The binder covers a patch of a bacterial iron transporter made of a short helix, several strands and the loops beside them, where exposed hydrophobic side chains lie among arginines and glutamates.

Target sequence: MTQTLDTLASGARGTISGYDGDPPMRLLEMGLVPGTPVEVVRLAPLGDPMDVRVRGFHLSVRKAEASRVVIEVAS

Starting antibody Fv: VH: QVQLVQSGAEVKKPGSSVKVSCKASGGTFSLALIHWVRQAPGQGLEWMGEIFVIDGNIDYNQRFKGRVTITADESTSTAYMELSSLRSEDTAVYYCARAILLSGIYVMVIWGQGTLVTVSS VL: DIVMTQTPLSLSVTPGQPASISCRSSQSVLFFPDLNYLHWYLQKPGQSPQLLIYEASNRFSGVPDRFSGSGSGTDFTLKISRVEAEDVGVYYCMQTNYLPHTFGQGTKLEIK

Computed backbone of the complex, before any changes:
């Protein structure tokens, strides 16, 4: 099942399958490419930004950026 | 060769602040993930925080209760760690370390030489 | 915070004999699907830490093959098949799966 990163709840896991439109350059440069496993750790109190765990570090991602990240959700 | 060179030792009074610099040579500083780790005399290693330079993403160890500030200056390829409201327990060697992407994860590989900060009244 | 517990905290080894250091985490450091965010460092006397093993079992470039790492989830082991004088120092495990990243207390290795 695929959906965008911004739609995932805390604790959700998946693998980046691609991007909807042009990928944000900073995410590519940080190694967030297709095949990368990610986990949503929590959402800020207002639901934005998201705290994600990826590649051994934590990254704060705005929902606007996250809406362009296509995720294959882990079963 | 990639190197991290830190500022020299400092002696500080309780209640003051210290700012330790970590100058990178070699490699691409904008892509650096820089950690700060300290070690009190005769004690183990303690992670303080990290910065990913390209977007300024910073994570802090909450045990420092907002006393730590980590920054980076791309124009000088230098990372900084500032610790405020110093206590005698903050006497330690402070290290910076650069993570390298190994087999798809970032791992600290390159360490500065350490900066001794002594806090005494 | 994730507590990393090393045992023993100190060991004294005759040169040429094996050594084994255990690291146990209070929560799993396995990140889906199969990534163990557990690393081993050596700090030789008077030096900065140096990476030995990353991701539980991968030997870093230039590290002698007498060092090996194993384990998954919560239980990890560093082994030295034949201890040499240059192996003296303090060994630390470190987890990077959770914030704050945390180290074990350290294991001091001495030559008998």
């Amino acid at each position: 099942m695929t959906q965008t990163l911004d739609t995932l709840a805390s604790g959700a896991r998946g693998t980046i399958s691609g991007y909807d439109g042009d990928p944000p350059m900073r995410l590519l440069e940080m190694g967030l490419v297709p095949g990368t496993p990610v986990e949503v750790v929590r959402l800020a109190p207002l639901g934005d930004p998201m705290d994600v765990r990826v590649r051994g570090f934590h990254l704060s991602v705005r929902k606007a950026e996250a809406s362009r990240v296509v995720i294959e959700v882990a079963s | 060769q990639v190197q991290l060179v830190q500022s020299g030792a400092e002696v500080k009074k309780p209640g003051s602040s210290v700012k330790v610099s970590c100058k990178a040579s070699g490699g691409t500083f904008s892509l650096a993930l820089i950690h700060w780790v300290r070690q009190a005399p005769g004690q183990g290693l303690e992670w303080m925080g990290e910065i990913f330079v390209i977007d300024g993403n910073i994570d802090y160890n909450q045990r420092f209760k907002g006393r730590v500030t980590i920054t980076a200056d791309e124009s000088t390829s230098t990372a900084y760690m500032e610790l405020s409201s110093l206590r005698s327990e903050d006497t330690a060697v402070y290290y910076c370390a650069r993570a390298i992407l190994l087999s798809g994860i970032y791992v600290m590989v390159i360490w500065g030489q350490g900066t001794l900060v002594t806090v005494s009244s | 915070d994730i507590v990393m517990t090393q045992t023993p905290l100190s060991l004294s080894v005759t040169p040429g004999q094996p050594a084994s250091i255990s690291c146990r985490s209070s929560q799993s450091v396995l990140f889906f699907p199969d990534l163990n965010y557990l690393h081993w460092y050596l700090q030789k006397p008077g030096q900065s830490p140096q990476l030995l093993i990353y991701e539980a079992s991968n030997r870093f470039s230039g590290v002698p093959d007498r060092f090996s790492g194993s384990g998954s989830g919560t239980d990890f082991t560093l082994k030295i098949s034949r201890v040499e004088a240059e192996d003296v120092g303090v060994y630390y495990c470190m987890q990077t799966n959770y914030l704050p990243h945390t180290f074990g207390q350290g294991t001091k290795l001495e030559i008998k």

Every binding verdict here is computed from a predicted structure, and nothing is measured. Numbering is sequential along each chain. Binder residues are marked heavy or light, and unmarked residues belong to the target.

## Heavy L101W

Heavy L101, in CDR-H3, only grazes R55. Replacing it with tryptophan is predicted to be severely damaging. The mutant cannot be placed reliably on the target, perhaps because the large ring does not fit beside R55.

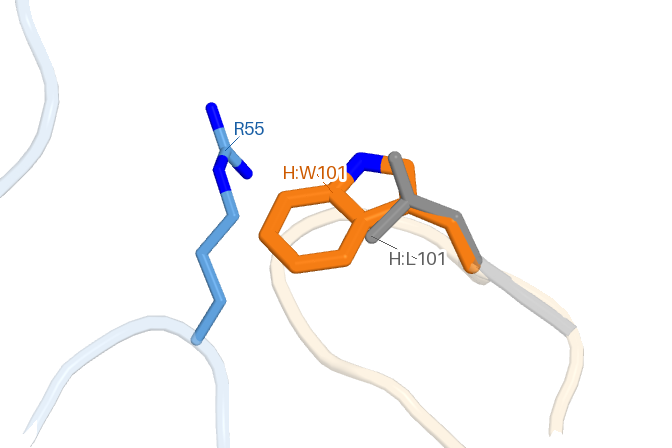
Heavy L101W near R55, overlaid on the earlier pose, with the old side chain gray, the new one orange and target residues blue. In every panel, a dashed line is a polar contact in that particular model; the discussion ignores those that don't recur across predictions.

## Heavy D55I

Isoleucine replaces heavy D55 in CDR-H2, which lies against R26 and M30 and forms a salt bridge with R26. The mutant is predicted to bind more weakly than the starting design. Its pose is uncertain, but losing the charge that pairs with R26 is a likely cause.

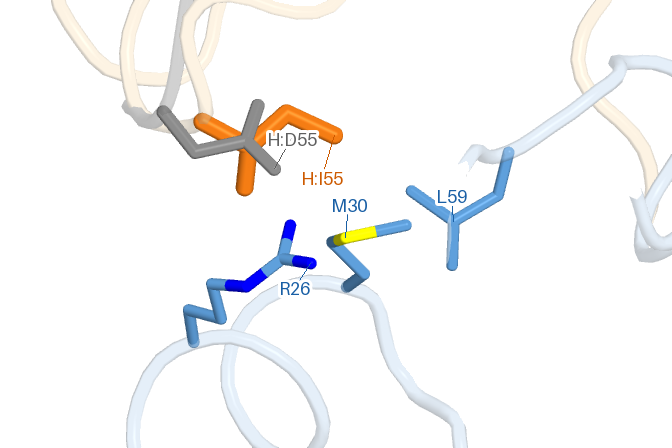
Heavy D55I with R26, M30 and L59.

## Heavy L31K

Heavy L31 in CDR-H1 rests against E29 on the helix. Lysine here is predicted to strengthen binding, and this mutant becomes the current lead. The lysine also touches E29, and although no salt bridge appears, a positive charge probably suits that acidic neighbor.

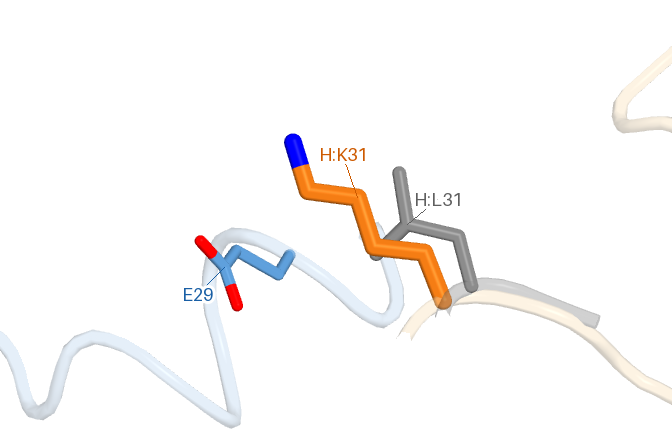
Heavy L31K beside E29.

## Light N97R

In CDR-L3, light N97 hydrogen-bonds to R53 through its backbone. The arginine mutant is a far poorer predicted binder than the current lead. No dependable pose emerges, possibly because a long, positive side chain is crowded or repelled near R53.

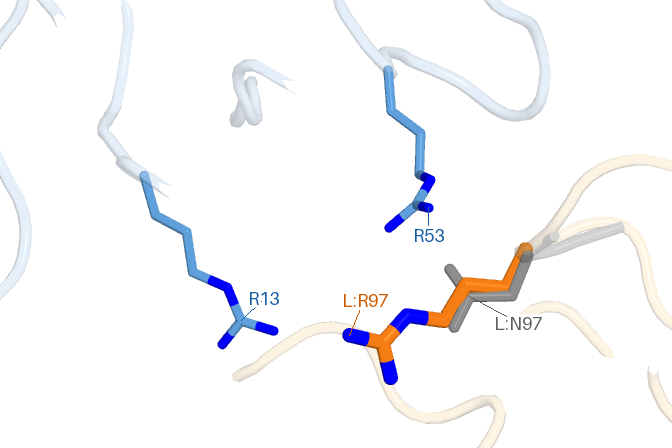
Light N97R overlaid on the earlier pose, with R13 and R53.

## Light T96N

Light T96, also in CDR-L3, just brushes G56. A change to asparagine is predicted to be advantageous and is carried forward. The contacts do not explain the gain, since the touch on G56 remains marginal and heavy D55 loses its packing against R26.

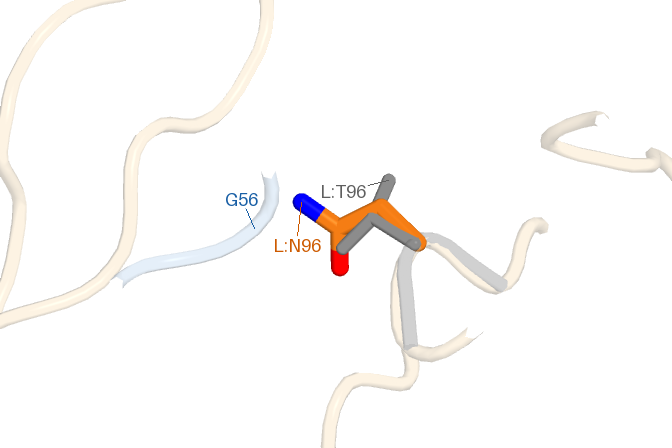
Light T96N next to G56.

## Light F32S/Y37Q

Both changes fall in CDR-L1, where light F32 covers R13, G14, P37 and V38, and light Y37 meets R55 and G56. Together they are predicted to weaken binding greatly. The mutant has no trustworthy pose. Lost aromatic packing is a plausible cause, though the two effects cannot be separated.

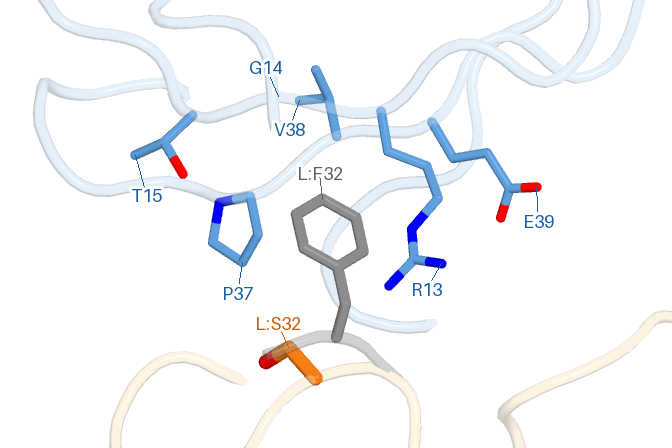
Light F32S overlaid on the earlier pose, with R13, G14, P37 and V38.

## Heavy I105A/light N96Q

Heavy I105 in CDR-H3 makes only faint contact with R55, as light N96 does with G56. With alanine and glutamine in their respective places, the mutant is predicted to bind more tightly and becomes the current lead.

Heavy A105 now sits against R55, while light Q96 reaches G56 and hydrogen-bonds to its backbone. Heavy L101 also settles onto R55, light Y37 bonds to the G56 backbone, and heavy K31 gains a salt bridge with E29, though CDR-H2 gives up some contacts. The smaller side chain may let CDR-H3 approach while the longer amide spans a gap, but neither change can take the credit alone.

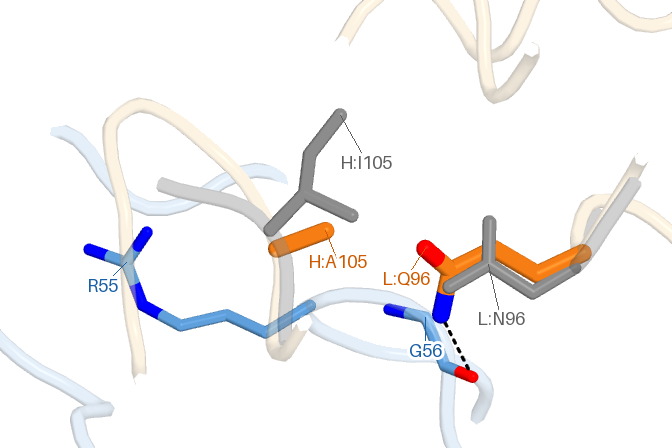
Heavy I105A/light N96Q with R55 and G56.

## Heavy G104Q

The backbone of heavy G104 in CDR-H3 hydrogen-bonds to R55. Glutamine is predicted to be tolerated, with no gain, so the current lead stands. The bond survives, presumably because it does not depend on the side chain.

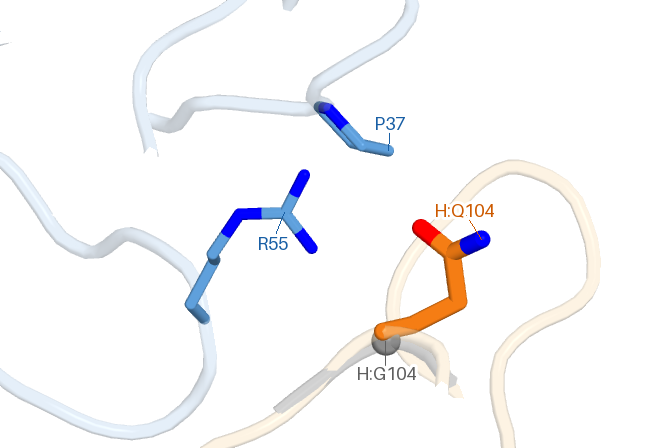
Heavy G104Q with P37 and R55.

## Heavy E50L/light L99H

Heavy E50 in CDR-H2 scarcely reaches F57, and light L99 in CDR-L3 leans on H58. Changing them to leucine and histidine leaves predicted binding about the same, and neither is kept. Each new residue makes much the same contact as the old one, suggesting some latitude here.

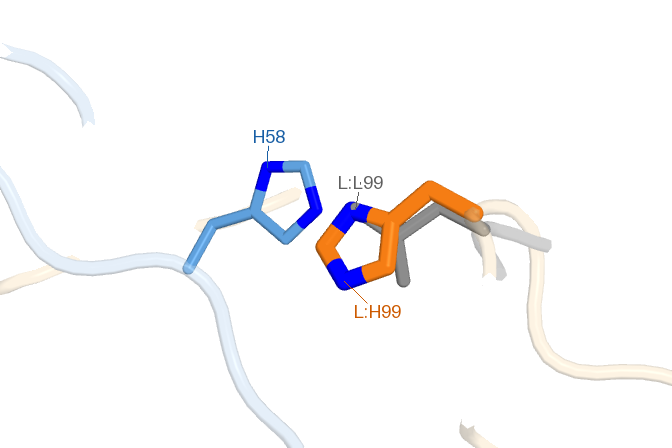
Light L99H beside H58.

## Heavy L101E

In the current lead, heavy L101 lies against R55. Glutamate in its place is predicted to weaken binding. It keeps that contact and even adds a salt bridge, but the backbone bond from heavy G104 to R55 disappears. Taken with the tryptophan mutant, this suggests that a medium-sized nonpolar side chain seats the loop best.

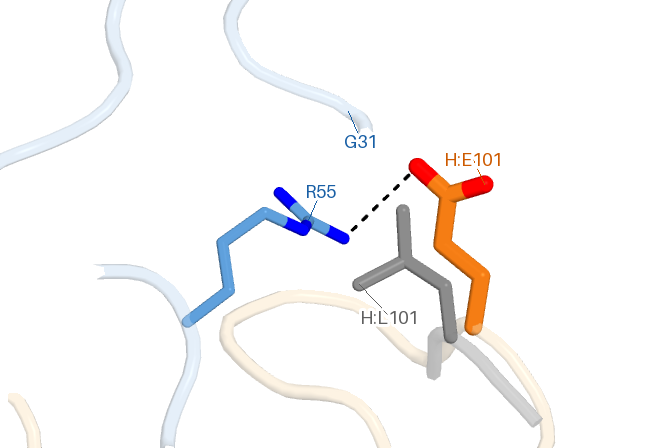
Heavy L101E with G31 and R55.

## Heavy I54L/G104Q

Heavy I54 in CDR-H2 spans R26, E29 and M30, while heavy G104 bonds to R55. The double change is predicted to be roughly neutral and is not adopted. Leucine loses E29 but holds R26 and M30, and glutamine again preserves the backbone bond. A similar hydrophobic side chain seems to suffice against the helix.

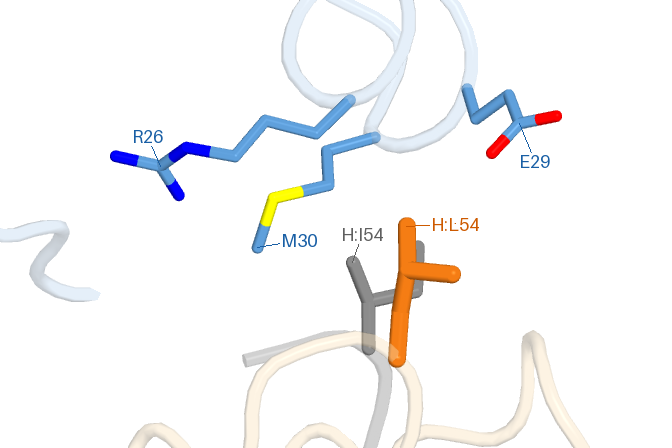
Heavy I54L with R26, E29 and M30.

## Heavy Y106Q/light L99N

Heavy Y106 in CDR-H3 nestles among M30, R55 and F57 and hydrogen-bonds to the backbones of M30 and R55, while light L99 contacts H58. With glutamine and asparagine in their places, the mutant is predicted to bind far more weakly.

Heavy Q106 retains F57 and the backbone bond to R55, but loses M30 and the packing against R55. Light N99 hardly reaches H58. Both amides probably fill their sites less well, and either could contribute to the drop.

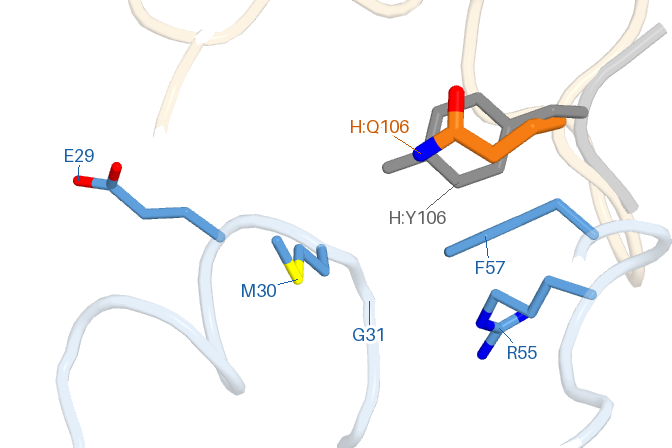
Heavy Y106Q among M30, R55 and F57.

## Heavy I54T/light F32N

Threonine replaces heavy I54 over R26, E29 and M30, and asparagine replaces light F32 over R13, G14, P37 and V38. The result is a much poorer predicted binder. Its placement is unresolved, plausibly because both chains lose hydrophobic contact at once.

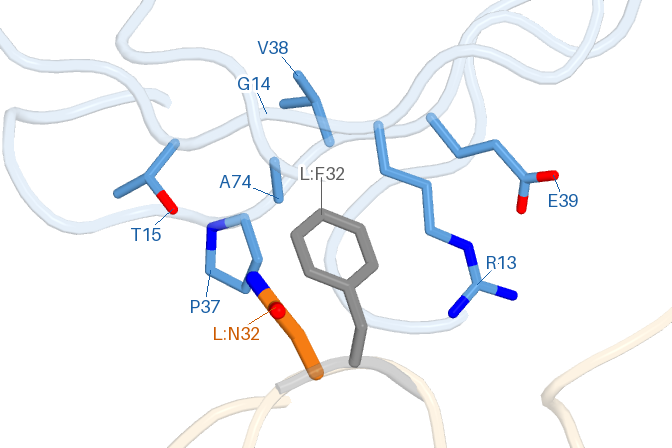
Light F32N with R13, G14, P37 and V38.

## Light L35V

Light L35 in CDR-L1 touches P37. Shortening it to valine is predicted to be tolerated, and the current lead stays. Valine makes no consistent contact with the target, so the original one probably adds little. The salt bridge from heavy K31 and the hydrogen bond from light Y37 also vanish without evident cost.

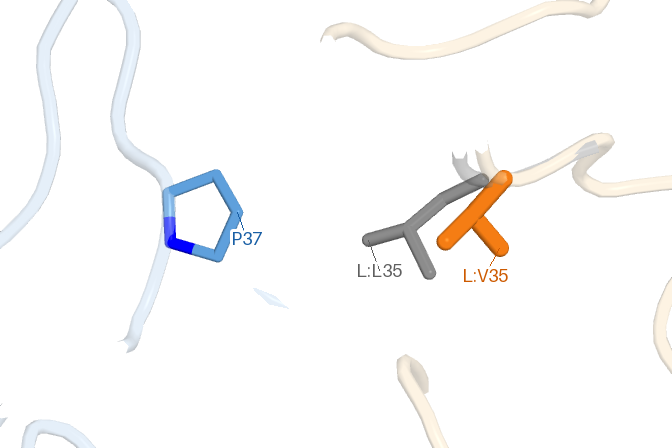
Light L35V near P37.

## Light F31R/F32L

These adjacent CDR-L1 rings share P37 and V38, with light F31 extending to E39 and R53, and light F32 to R13 and G14. Exchanging them for arginine and leucine is predicted to be highly damaging. No reliable pose is found. Loss of the flat rings, repulsion from R53, or both may be responsible.

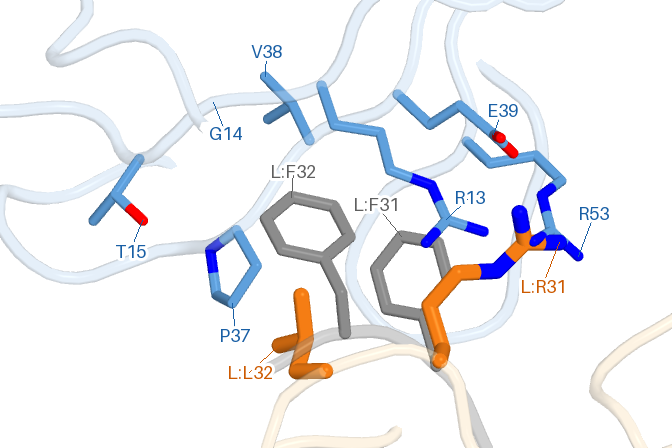
Light F31R/F32L overlaid on the earlier pose, with R13, P37, V38, E39 and R53.

## Heavy A105Y

Heavy A105 sits against R55. A tyrosine here is predicted to weaken binding sharply. The mutant cannot be positioned with confidence, but crowding is a reasonable inference, consistent with the earlier gain when isoleucine gave way to alanine as part of a pair.

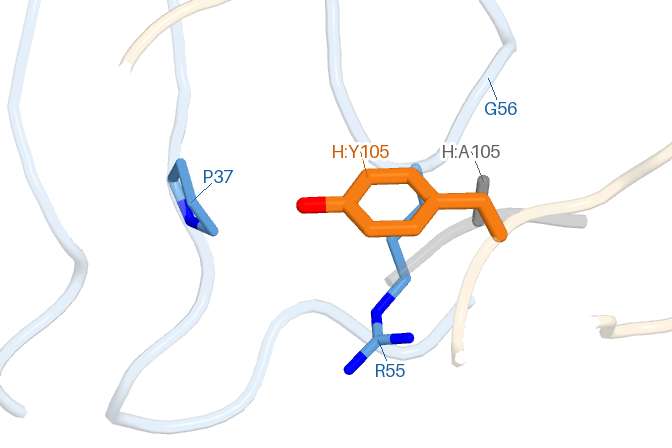
Heavy A105Y with P37, R55 and G56.

## Light Y98R

Light Y98 in CDR-L3 only skims R53. The arginine mutant is predicted to bind about as well as the current lead and is not retained. The new side chain lies against R53 and forms a salt bridge with E39, but nearby positive charges on R13 and R53 may cancel the benefit.

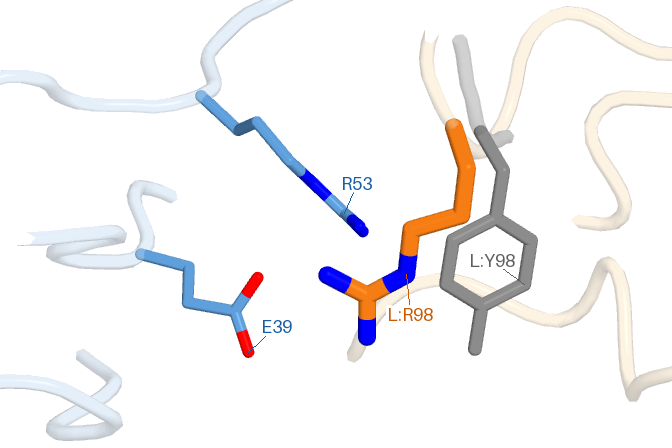
Light Y98R with E39 and R53.

## What the predictions favor

The best design in the series carries heavy L31K/I105A and light T96Q, and is a far better predicted binder than the starting design. Confidence in its modelled interface is moderate.

Final sequence: VH: QVQLVQSGAEVKKPGSSVKVSCKASGGTFSKALIHWVRQAPGQGLEWMGEIFVIDGNIDYNQRFKGRVTITADESTSTAYMELSSLRSEDTAVYYCARAILLSGAYVMVIWGQGTLVTVSS VL: DIVMTQTPLSLSVTPGQPASISCRSSQSVLFFPDLNYLHWYLQKPGQSPQLLIYEASNRFSGVPDRFSGSGSGTDFTLKISRVEAEDVGVYYCMQQNYLPHTFGQGTKLEIK

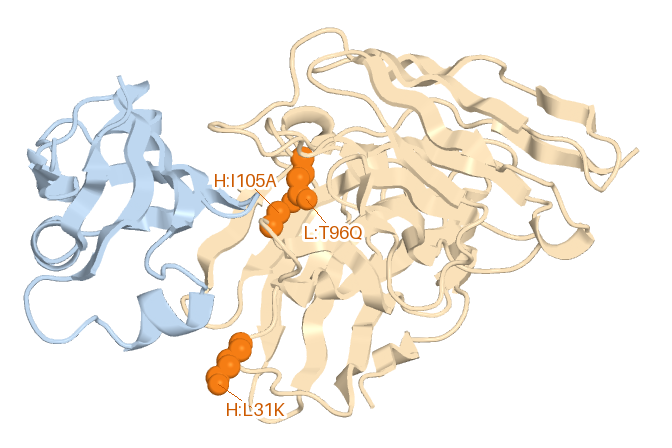
The final complex, with the target pale blue, the binder pale orange and side chains that differ from the start as orange spheres.

Around R55, G56 and F57, the predictions favor a close fit supported by backbone hydrogen bonds. That means leucine at heavy 101 and, on evidence partly or wholly from paired changes, a small side chain at heavy 105, tyrosine at heavy 106 and glutamine at light 96.

Along the helix, they favor lysine at heavy 31 facing E29 and aspartate at heavy 55 facing R26, with an aliphatic residue at heavy 54. Over P37 and V38, the aromatic rings at light 31 and 32 appear worth keeping, although neither is changed alone.

The changes to avoid are bulky rings at heavy 101 or 105, arginine at light 97, and polar replacements for the main aromatic contacts. A new salt bridge is not enough by itself: predicted binding falls with glutamate at heavy 101 and stays level with arginine at light 98.